# Recognition of staphylococcal VraC by a nanobody

The target, protein VraC from Staphylococcus: MERYLKDGHEVREVIFNDKEVDIYNQLFGDELTNTVPPLMCAKLWPEFTLFQEFTENEILLKETEVTQIQPLSVNEYYLAHMYIVGCKKVRQYMKYIVKLEINKNKYKCISITQTFLECI

The starting nanobody (VHH): EVQLVESGGGLVQAGGSLRLSCAASGFTVSSYSMDWYRQAPGKQRVVVASIFRDGTTYYSNSVKGRFTISRDNAKNTVYLQMNSLKPEDTAVYYCAAIPALSLLGGGDYWGQGTQVTVSS

Co-folded model of the target and the binder:
């Protein structure tokens, strides 16, 4: 897939429809709402080509941090920004910090940061 | 029937300018993320500029400051103004309409491409 900027930044427009959010909420026993559960945004990662190329090697998810500033509304359009924030060698591992920020206009709504380890 | 037709490519000397046009039919350009991609011989097709539904624009670092993407909703057309052209900009340029990401998926629409050749 050729849908990303080679400088480690990919921007995609995203929408979460009500059917998918309802299915997610029913699986986890949550109340049906007009807002998108923040952790549901983690399902976007495989859709980014930046992440797809990153996962060609075996990696281990070490840590996930989720920050919600404003709720996401069902059936609304947002811009999702994926960044590779850092890449650092730690002992026998390469440590990668990848961030996904979901924005409405220029305002940040949700930030998800994932830390991965790749054995070198 | 959805169609994207690129025009405006050609041969230009380094330092020169070209304006590419992408005329759309079968959909409204303001309803999609509209991208310009380029593919140099033997290389992957890569995005160089994007304009999103809300009018936000993004550029690859290699063209930032030199290229400008814009949209004319009345003509249902997207443009790429290319200034200060370099031989490295030589490629086939493609216009694409990219639907918003959803967990249900969707397909991209692509034009046939227009050749840009920058001579030294």
């Amino acid at each position: 897939m050729e849908r990303y900027l080679k400088d480690g930044h990919e921007v995609r427009e995203v929408i979460f429809n009500d059917k998918e959010v309802d299915i997610y909420n029913q699986l986890f026993g949550d109340e049906l709402t007009n807002t998108v559960p923040p952790l549901m945004c983690a399902k976007l990662w495989p859709e980014f080509t930046l992440f797809q190329e990153f996962t060609e090697n075996e990696i281990l998810l070490k840590e996930t941090e989720v920050t919600q500033i404003q709720p996401l509304s069902v059936n609304e359009y947002y811009l999702a920004h994926m960044y590779i924030v850092g890449c650092k060698k730690v002992r026998q591992y390469m440590k990668y910090i990848v961030k996904l920020e979901i924005n409405k206009n220029k305002y940040k709504c949700i930030s998800i940061t994932q830390t991965f380890l790749e054995c070198i | 029937e959805v169609q994207l037709v690129e025009s405006g490519g050609g041969l230009v000397q380094a330092g020169g300018s070209l304006r590419l046009s992408c005329a759309a039919s079968g959909f409204t350009v303001s309803s999609y993320s509209m991208d310009w991609y380029r593919q140099a011989p033997g290389k992957q097709r890569v995005v160089v500029a994007s304009i999103f539904r809300d009018g936000t624009t993004y550029y690859s670092n290699s063209v930032k400051g030199r290229f400008t993407i814009s949209r004319d909703n009345a003509k249902n057309t997207v443009y790429l103004q290319m200034n200060s052209l370099k031989p490295e900009d030589t490629a086939v340029y493609y216009c694409a309409a990219i639907p918003a990401l959803s967990l249900l998926g969707g397909g991209d629409y692509w034009g046939q491409g227009t050749q840009v050749t920058v001579s030294s």

The site centres on a VraC strand carrying Val11, Arg12, Glu13 and Val14, flanked by Tyr77, Leu79 and the helical residues Glu20 and Glu47. The nanobody meets it mainly through two loops, CDR2 and CDR3. All structures and binding changes here are computed, not measured.

Each mutant is compared with its parent, the best design so far. Substituted residues always belong to the nanobody, and numbering is sequential along each chain.

## 1. Positions 101 and 108

Serine replaces Leu101, which touches target Arg12, Val14, Glu47 and Phe48, and glutamate replaces Asp108, which lacks a steady partner. According to the prediction, this CDR3 mutant binds about as well as the parent, which is retained.

Ser101 keeps the backbone hydrogen bonds to target Glu13 and Ile15 and adds hydrogen bonds to Arg12 and Glu47. Glu108 forms a salt bridge with target Arg3. These polar gains may offset lost packing.

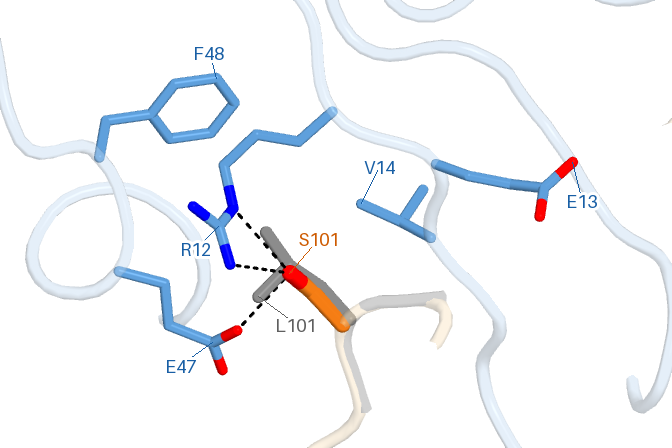
Serine (orange) in place of Leu101 (gray), with target Arg12, Val14, Glu47 and Phe48 (blue). Here and below, any dashes link polar atoms that lie close in one sampled model; a bond that most other predictions lack is treated as absent in the text.

## 2. Positions 50, 53, 58 and 101

Asparagine replaces Ser50, lysine Arg53, leucine Tyr58 and phenylalanine Leu101. In CDR2, Arg53 pairs its charge with target Glu13 and rests on Tyr77, while Tyr58 touches target His9, Val11 and His81. As modelled, the combination appears to impair binding severely.

No reliable pose emerges, so the loss cannot be traced to one substitution.

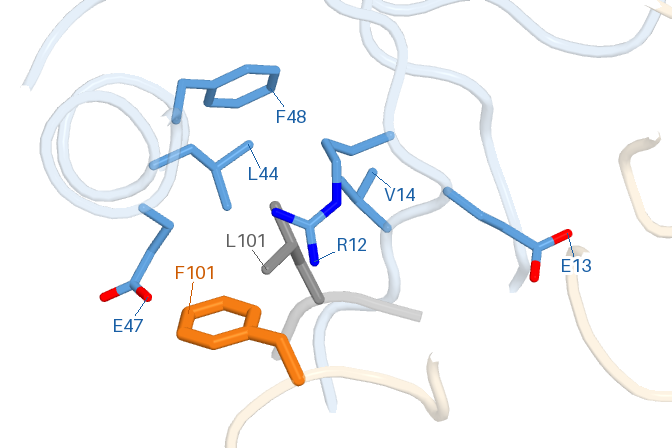
Phenylalanine in place of Leu101, overlaid on the parent's pose, with target Val14, Leu44 and Phe48.

## 3. Positions 53 and 98

Lysine replaces the salt-bridging Arg53, and tryptophan replaces Ile98, which grazes target Arg3 and Arg12. Predicted binding drops sharply.

The complex is poorly defined. Lysine preserves the charge, so either arginine's forked geometry matters or tryptophan may crowd CDR3.

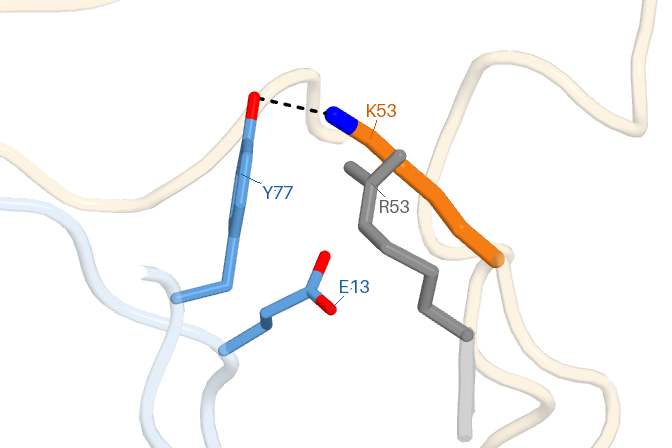
Lysine in place of Arg53, with target Glu13 and Tyr77.

## 4. Positions 35, 52, 104 and 108

Isoleucine replaces Asp35, proline Phe52, glutamate Leu104 and leucine Asp108. Neither aspartate has a steady target partner, but Phe52 covers target Val11, Arg12 and Leu79, and Leu104 meets target Glu20. The mutant is predicted to bind far worse than the parent.

Its placement is uncertain. Proline may distort CDR2, and glutamate could repel target Glu20.

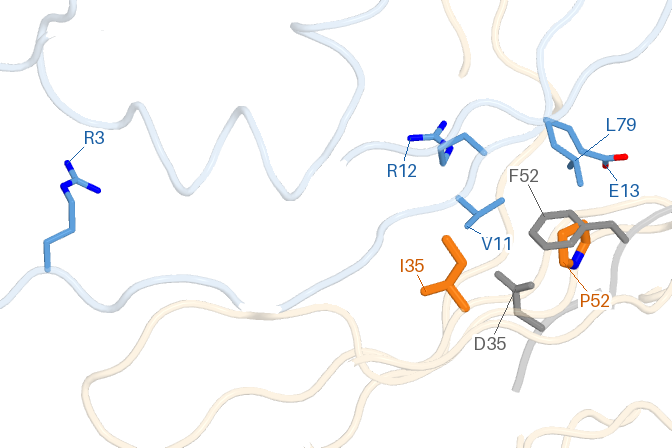
Proline in place of Phe52 and isoleucine in place of Asp35, with target Val11, Arg12 and Leu79.

## 5. Positions 58 and 100

Glutamine replaces Tyr58, hydrogen-bonded to target His81, and threonine replaces Ala100, which lies against target Glu13, Val14 and Tyr77. The modelled pair appears to weaken binding greatly.

No dependable contacts can be assigned. Possibly a branched side chain cannot fit where alanine's methyl does.

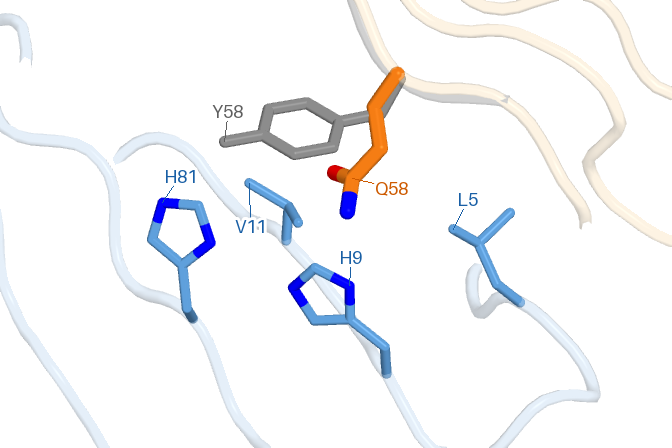
Glutamine in place of Tyr58, overlaid on the parent's pose, with target His9, Val11 and His81.

## 6. Positions 52 and 53

Tryptophan replaces Phe52 and asparagine replaces Arg53, neighbours that together cover target Val11 through Glu13. Computed binding falls steeply.

The nanobody finds no convincing position. The larger ring, the missing positive charge or both could be responsible.

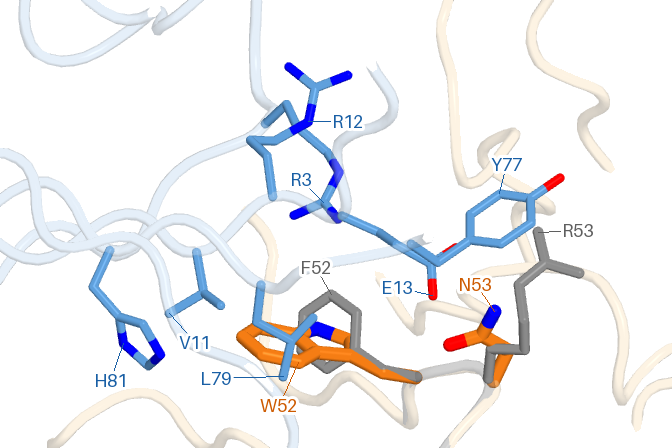
Tryptophan and asparagine in place of Phe52 and Arg53, overlaid on the parent's pose, with target Val11, Glu13 and Leu79.

## 7. Positions 35, 52, 54 and 99

Tyrosines replace Asp35, Phe52 and Pro99, and phenylalanine replaces Asp54. Asp54 only brushes target Leu79 and Asn105, as Pro99 does target Arg12. According to the prediction, the mutant binds much worse than the parent.

With no trustworthy structure, crowding by the added rings remains a conjecture.

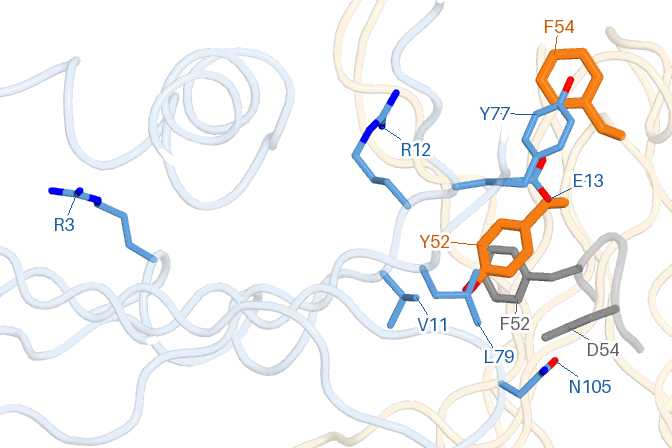
Tyrosine in place of Phe52 and phenylalanine in place of Asp54, with target Val11, Leu79 and Asn105.

## 8. Positions 52 and 58

Tyrosine replaces Phe52 and asparagine replaces Tyr58, altering both rings that touch target Val11. In the model, this appears to impair binding heavily.

The pose is unresolved. Changing both neighbours together may leave that hydrophobic patch poorly covered.

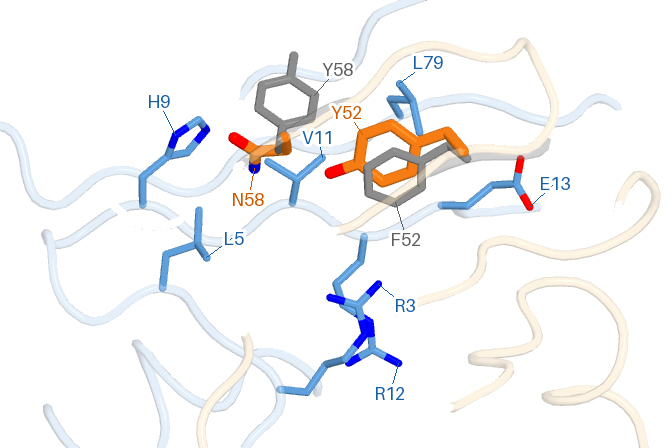
Tyrosine and asparagine in place of Phe52 and Tyr58, overlaid on the parent's pose, with target His9, Val11 and Leu79.

## 9. Positions 33, 53, 98 and 103

Tyrosines replace Ser33 and Leu103, histidine replaces Arg53, and glutamate replaces Ile98. Ser33 makes no lasting target contact, whereas Leu103 leans on target Glu20 and Lys43. Predicted binding drops a long way.

No settled pose results. Histidine, shorter than arginine and mostly neutral, may fail to pair with target Glu13.

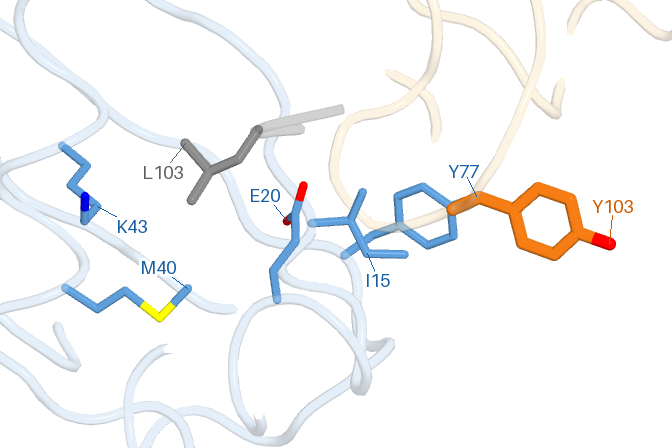
Tyrosine in place of Leu103, overlaid on the parent's pose, with target Glu20, Met40 and Lys43.

## 10. Positions 52 and 103

Tyrosines replace Phe52, on the target strand, and Leu103, beside target Glu20. The mutant is predicted to bind much like the parent, which stays.

Tyr52 retains target Val11 and Leu79 but loses Arg12, and Tyr103 preserves leucine's contacts. The losses in mutants 7 to 9 therefore probably depend on the accompanying substitutions.

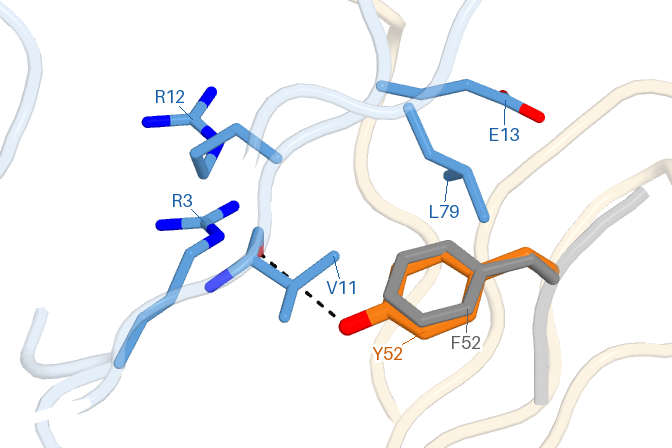
Tyrosine in place of Phe52, with target Val11, Arg12 and Leu79.

## 11. Positions 53 and 58

Valine replaces Arg53, the partner of target Glu13, and phenylalanine replaces Tyr58, the partner of target His81. As modelled, the pair appears to damage binding severely.

No clear pose is available, but neither new side chain can form a hydrogen bond or salt bridge, a plausible cause.

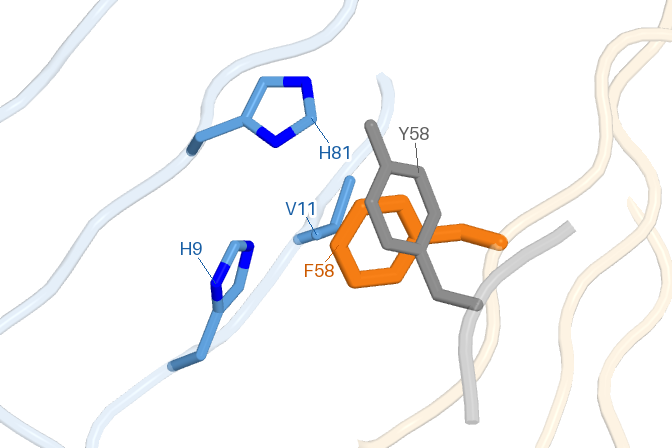
Phenylalanine in place of Tyr58, with target His9, Val11 and His81.

## 12. Positions 101 and 103

Tyrosine replaces Leu101, set among target Val14, Glu47 and Phe48, and tryptophan replaces Leu103, against target Glu20 and Lys43. Computed binding drops.

Tyr101 reaches target Leu44 but gives up Arg12 and Phe48, while Trp103 adds target Met40. The flat rings may fit less snugly than leucine, although the contacts do not settle this.

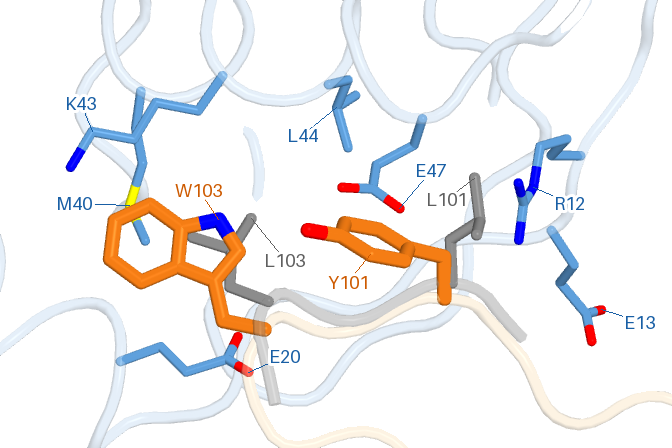
Tyrosine and tryptophan in place of Leu101 and Leu103, with target Glu20, Met40, Leu44 and Glu47.

## 13. Positions 52, 53, 58 and 100

Glutamine replaces Phe52, glutamate Arg53, leucine Tyr58 and arginine Ala100, all of which touch the target strand. According to the prediction, the mutant binds far worse than the parent.

The nanobody adopts another pose: Gln52 meets target Lys89, Glu53 pairs with target Lys88, and Leu58 touches target Arg3 and Met94. Arg100 has no steady partner. Charge reversal and added bulk beside target Glu13 probably disfavor the original arrangement.

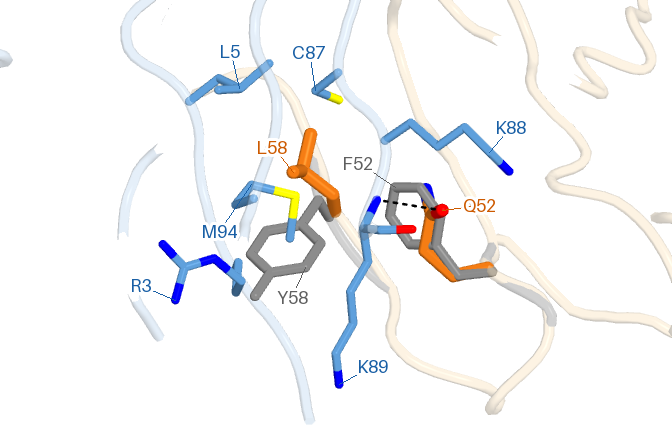
Leucine and glutamine in place of Tyr58 and Phe52, with the parent superposed, near target Arg3, Lys89 and Met94.

## 14. Positions 33 and 101

Alanine replaces the unengaged Ser33 of CDR1, and isoleucine replaces Leu101, beside target Val14 and Phe48. The modelled pair appears to enhance binding, and this mutant becomes the parent.

Ala33 touches target Glu13, and Ile101 adds target Leu44 to all of leucine's contacts. Nanobody Arg53 gains a backbone hydrogen bond to target Glu13, though Leu103 releases target Lys43 and Leu104 releases target Glu20. A closer fit along the strand seems likely, with neither substitution separately creditable.

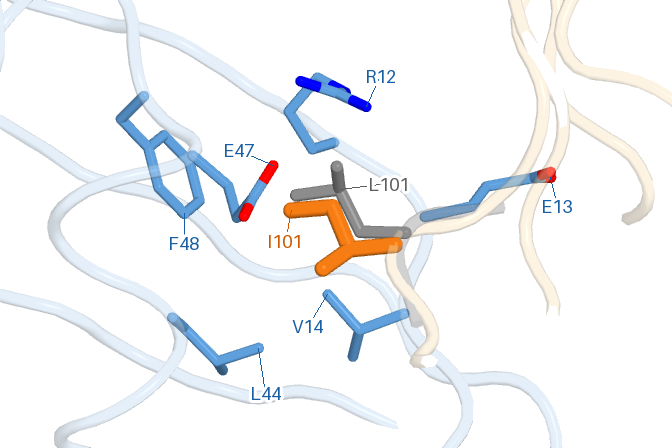
Isoleucine in place of Leu101, with target Val14, Leu44, Glu47 and Phe48.

## 15. Positions 99 and 108

Methionine replaces Pro99 and phenylalanine replaces Asp108. In the new parent, Pro99 makes a backbone hydrogen bond to target Arg12, and Asp108 a salt bridge with target Arg3. Predicted binding declines.

Met99 keeps the backbone bond, but Phe108 makes no lasting contact, and nanobody Tyr58 loses its hydrogen bond to target His81. The missing ion pair or a looser loop may outweigh the contacts regained at positions 103 and 104.

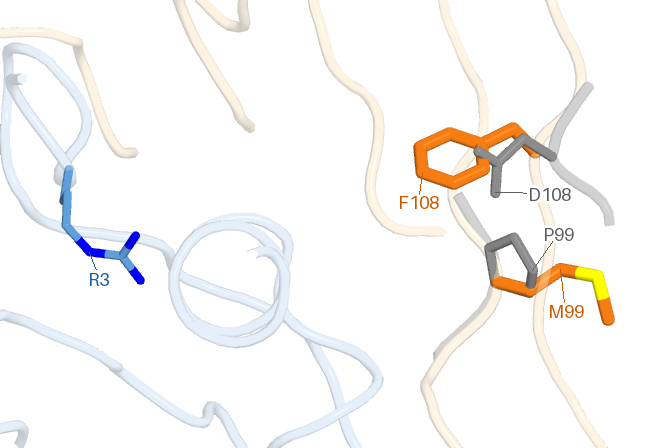
Methionine and phenylalanine in place of Pro99 and Asp108, with target Arg3.

## 16. Positions 58, 102, 103 and 104

Asparagines replace Tyr58 and Ser102, aspartate replaces Leu103, and tyrosine replaces Leu104. On the target, Tyr58 touches Val11 and His81, Ser102 skims Ile15 and Glu20, and the leucines meet Glu20 and Asn17 respectively. The mutant is predicted to bind better than the parent and succeeds it.

Asn102 hydrogen-bonds to the backbone of target Ile15, Asp103 to target Tyr77, and Tyr104 to target Glu20. Asn58 keeps only target Val11. The new CDR3 bonds probably drive the gain, and the contrast with mutant 8 suggests that Asn58 depends on its context.

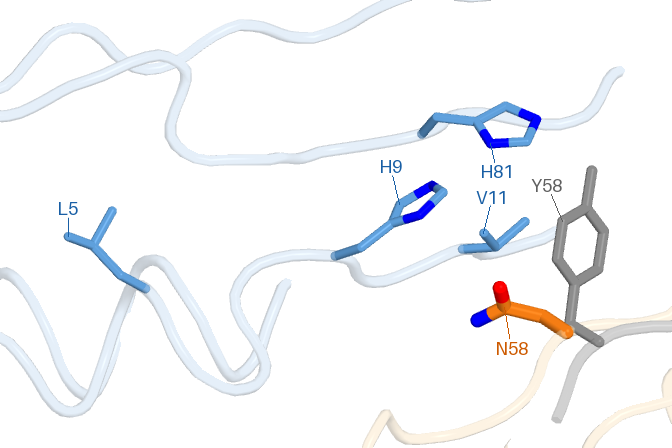
Asparagine in place of Tyr58, with target His9, Val11 and His81.

## 17. Positions 102 and 104

Aspartate replaces Asn102, bonded to the backbone of target Ile15, and phenylalanine replaces Tyr104, bonded to target Glu20. As modelled, the pair appears to impair binding drastically, and the parent stands.

No credible pose remains. Both substitutions roughly preserve shape but remove a hydrogen-bond donor, suggesting that at least one donor matters. Aspartate may also repel target Glu20.

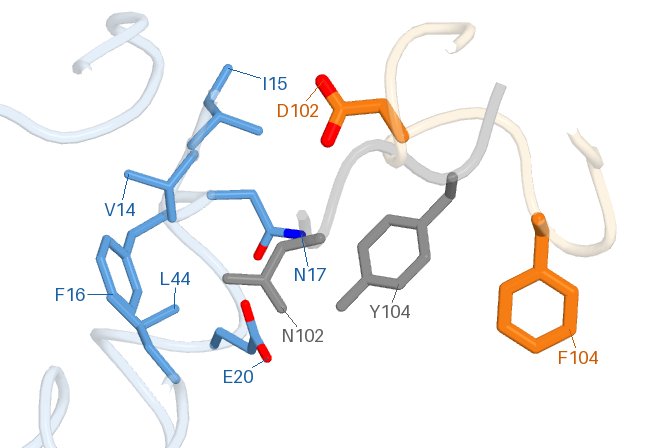
Aspartate and phenylalanine in place of Asn102 and Tyr104, overlaid on the parent's pose, with target Ile15 and Glu20.

## What VraC asks of a binder

The best design is mutant 16, predicted to bind far better than the starting nanobody: EVQLVESGGGLVQAGGSLRLSCAASGFTVSSYAMDWYRQAPGKQRVVVASIFRDGTTNYSNSVKGRFTISRDNAKNTVYLQMNSLKPEDTAVYYCAAIPAINDYGGGDYWGQGTQVTVSS

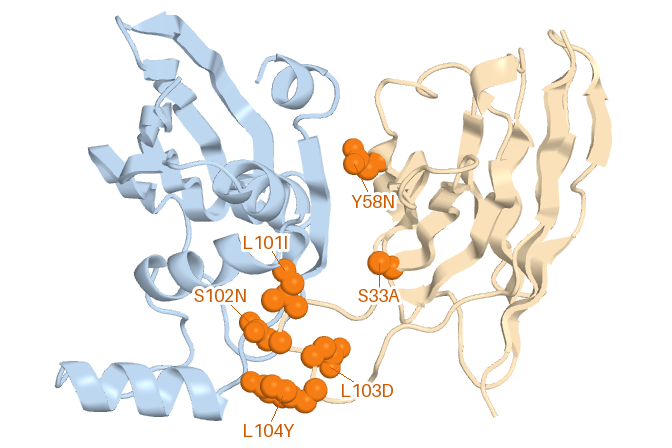
The final complex, with VraC pale blue, the nanobody pale orange and the substituted side chains as orange spheres.

The predictions favor a CDR3 that pairs its backbone with target Glu13 and Ile15. They favor a small Ala100 and an aliphatic Ile101 against target Val14, Leu44 and Phe48, followed by hydrogen-bonding side chains: Asn102 for the backbone of target Ile15, Asp103 for target Tyr77 and Tyr104 for target Glu20.

Elsewhere they favor Ala33 and Arg53 beside target Glu13, and phenylalanine or possibly tyrosine at 52, over target Val11 and Leu79. Position 58 need not be aromatic in the final context, and an acid at 108 may help by reaching target Arg3.

Every mutant lacking Arg53 is predicted to bind far worse, although none changes it alone. The predictions also discourage aromatic rings at 101, added bulk at 98 to 100 and removal of the donors at 102 and 104. Because substitutions always come in groups, each preference remains an inference.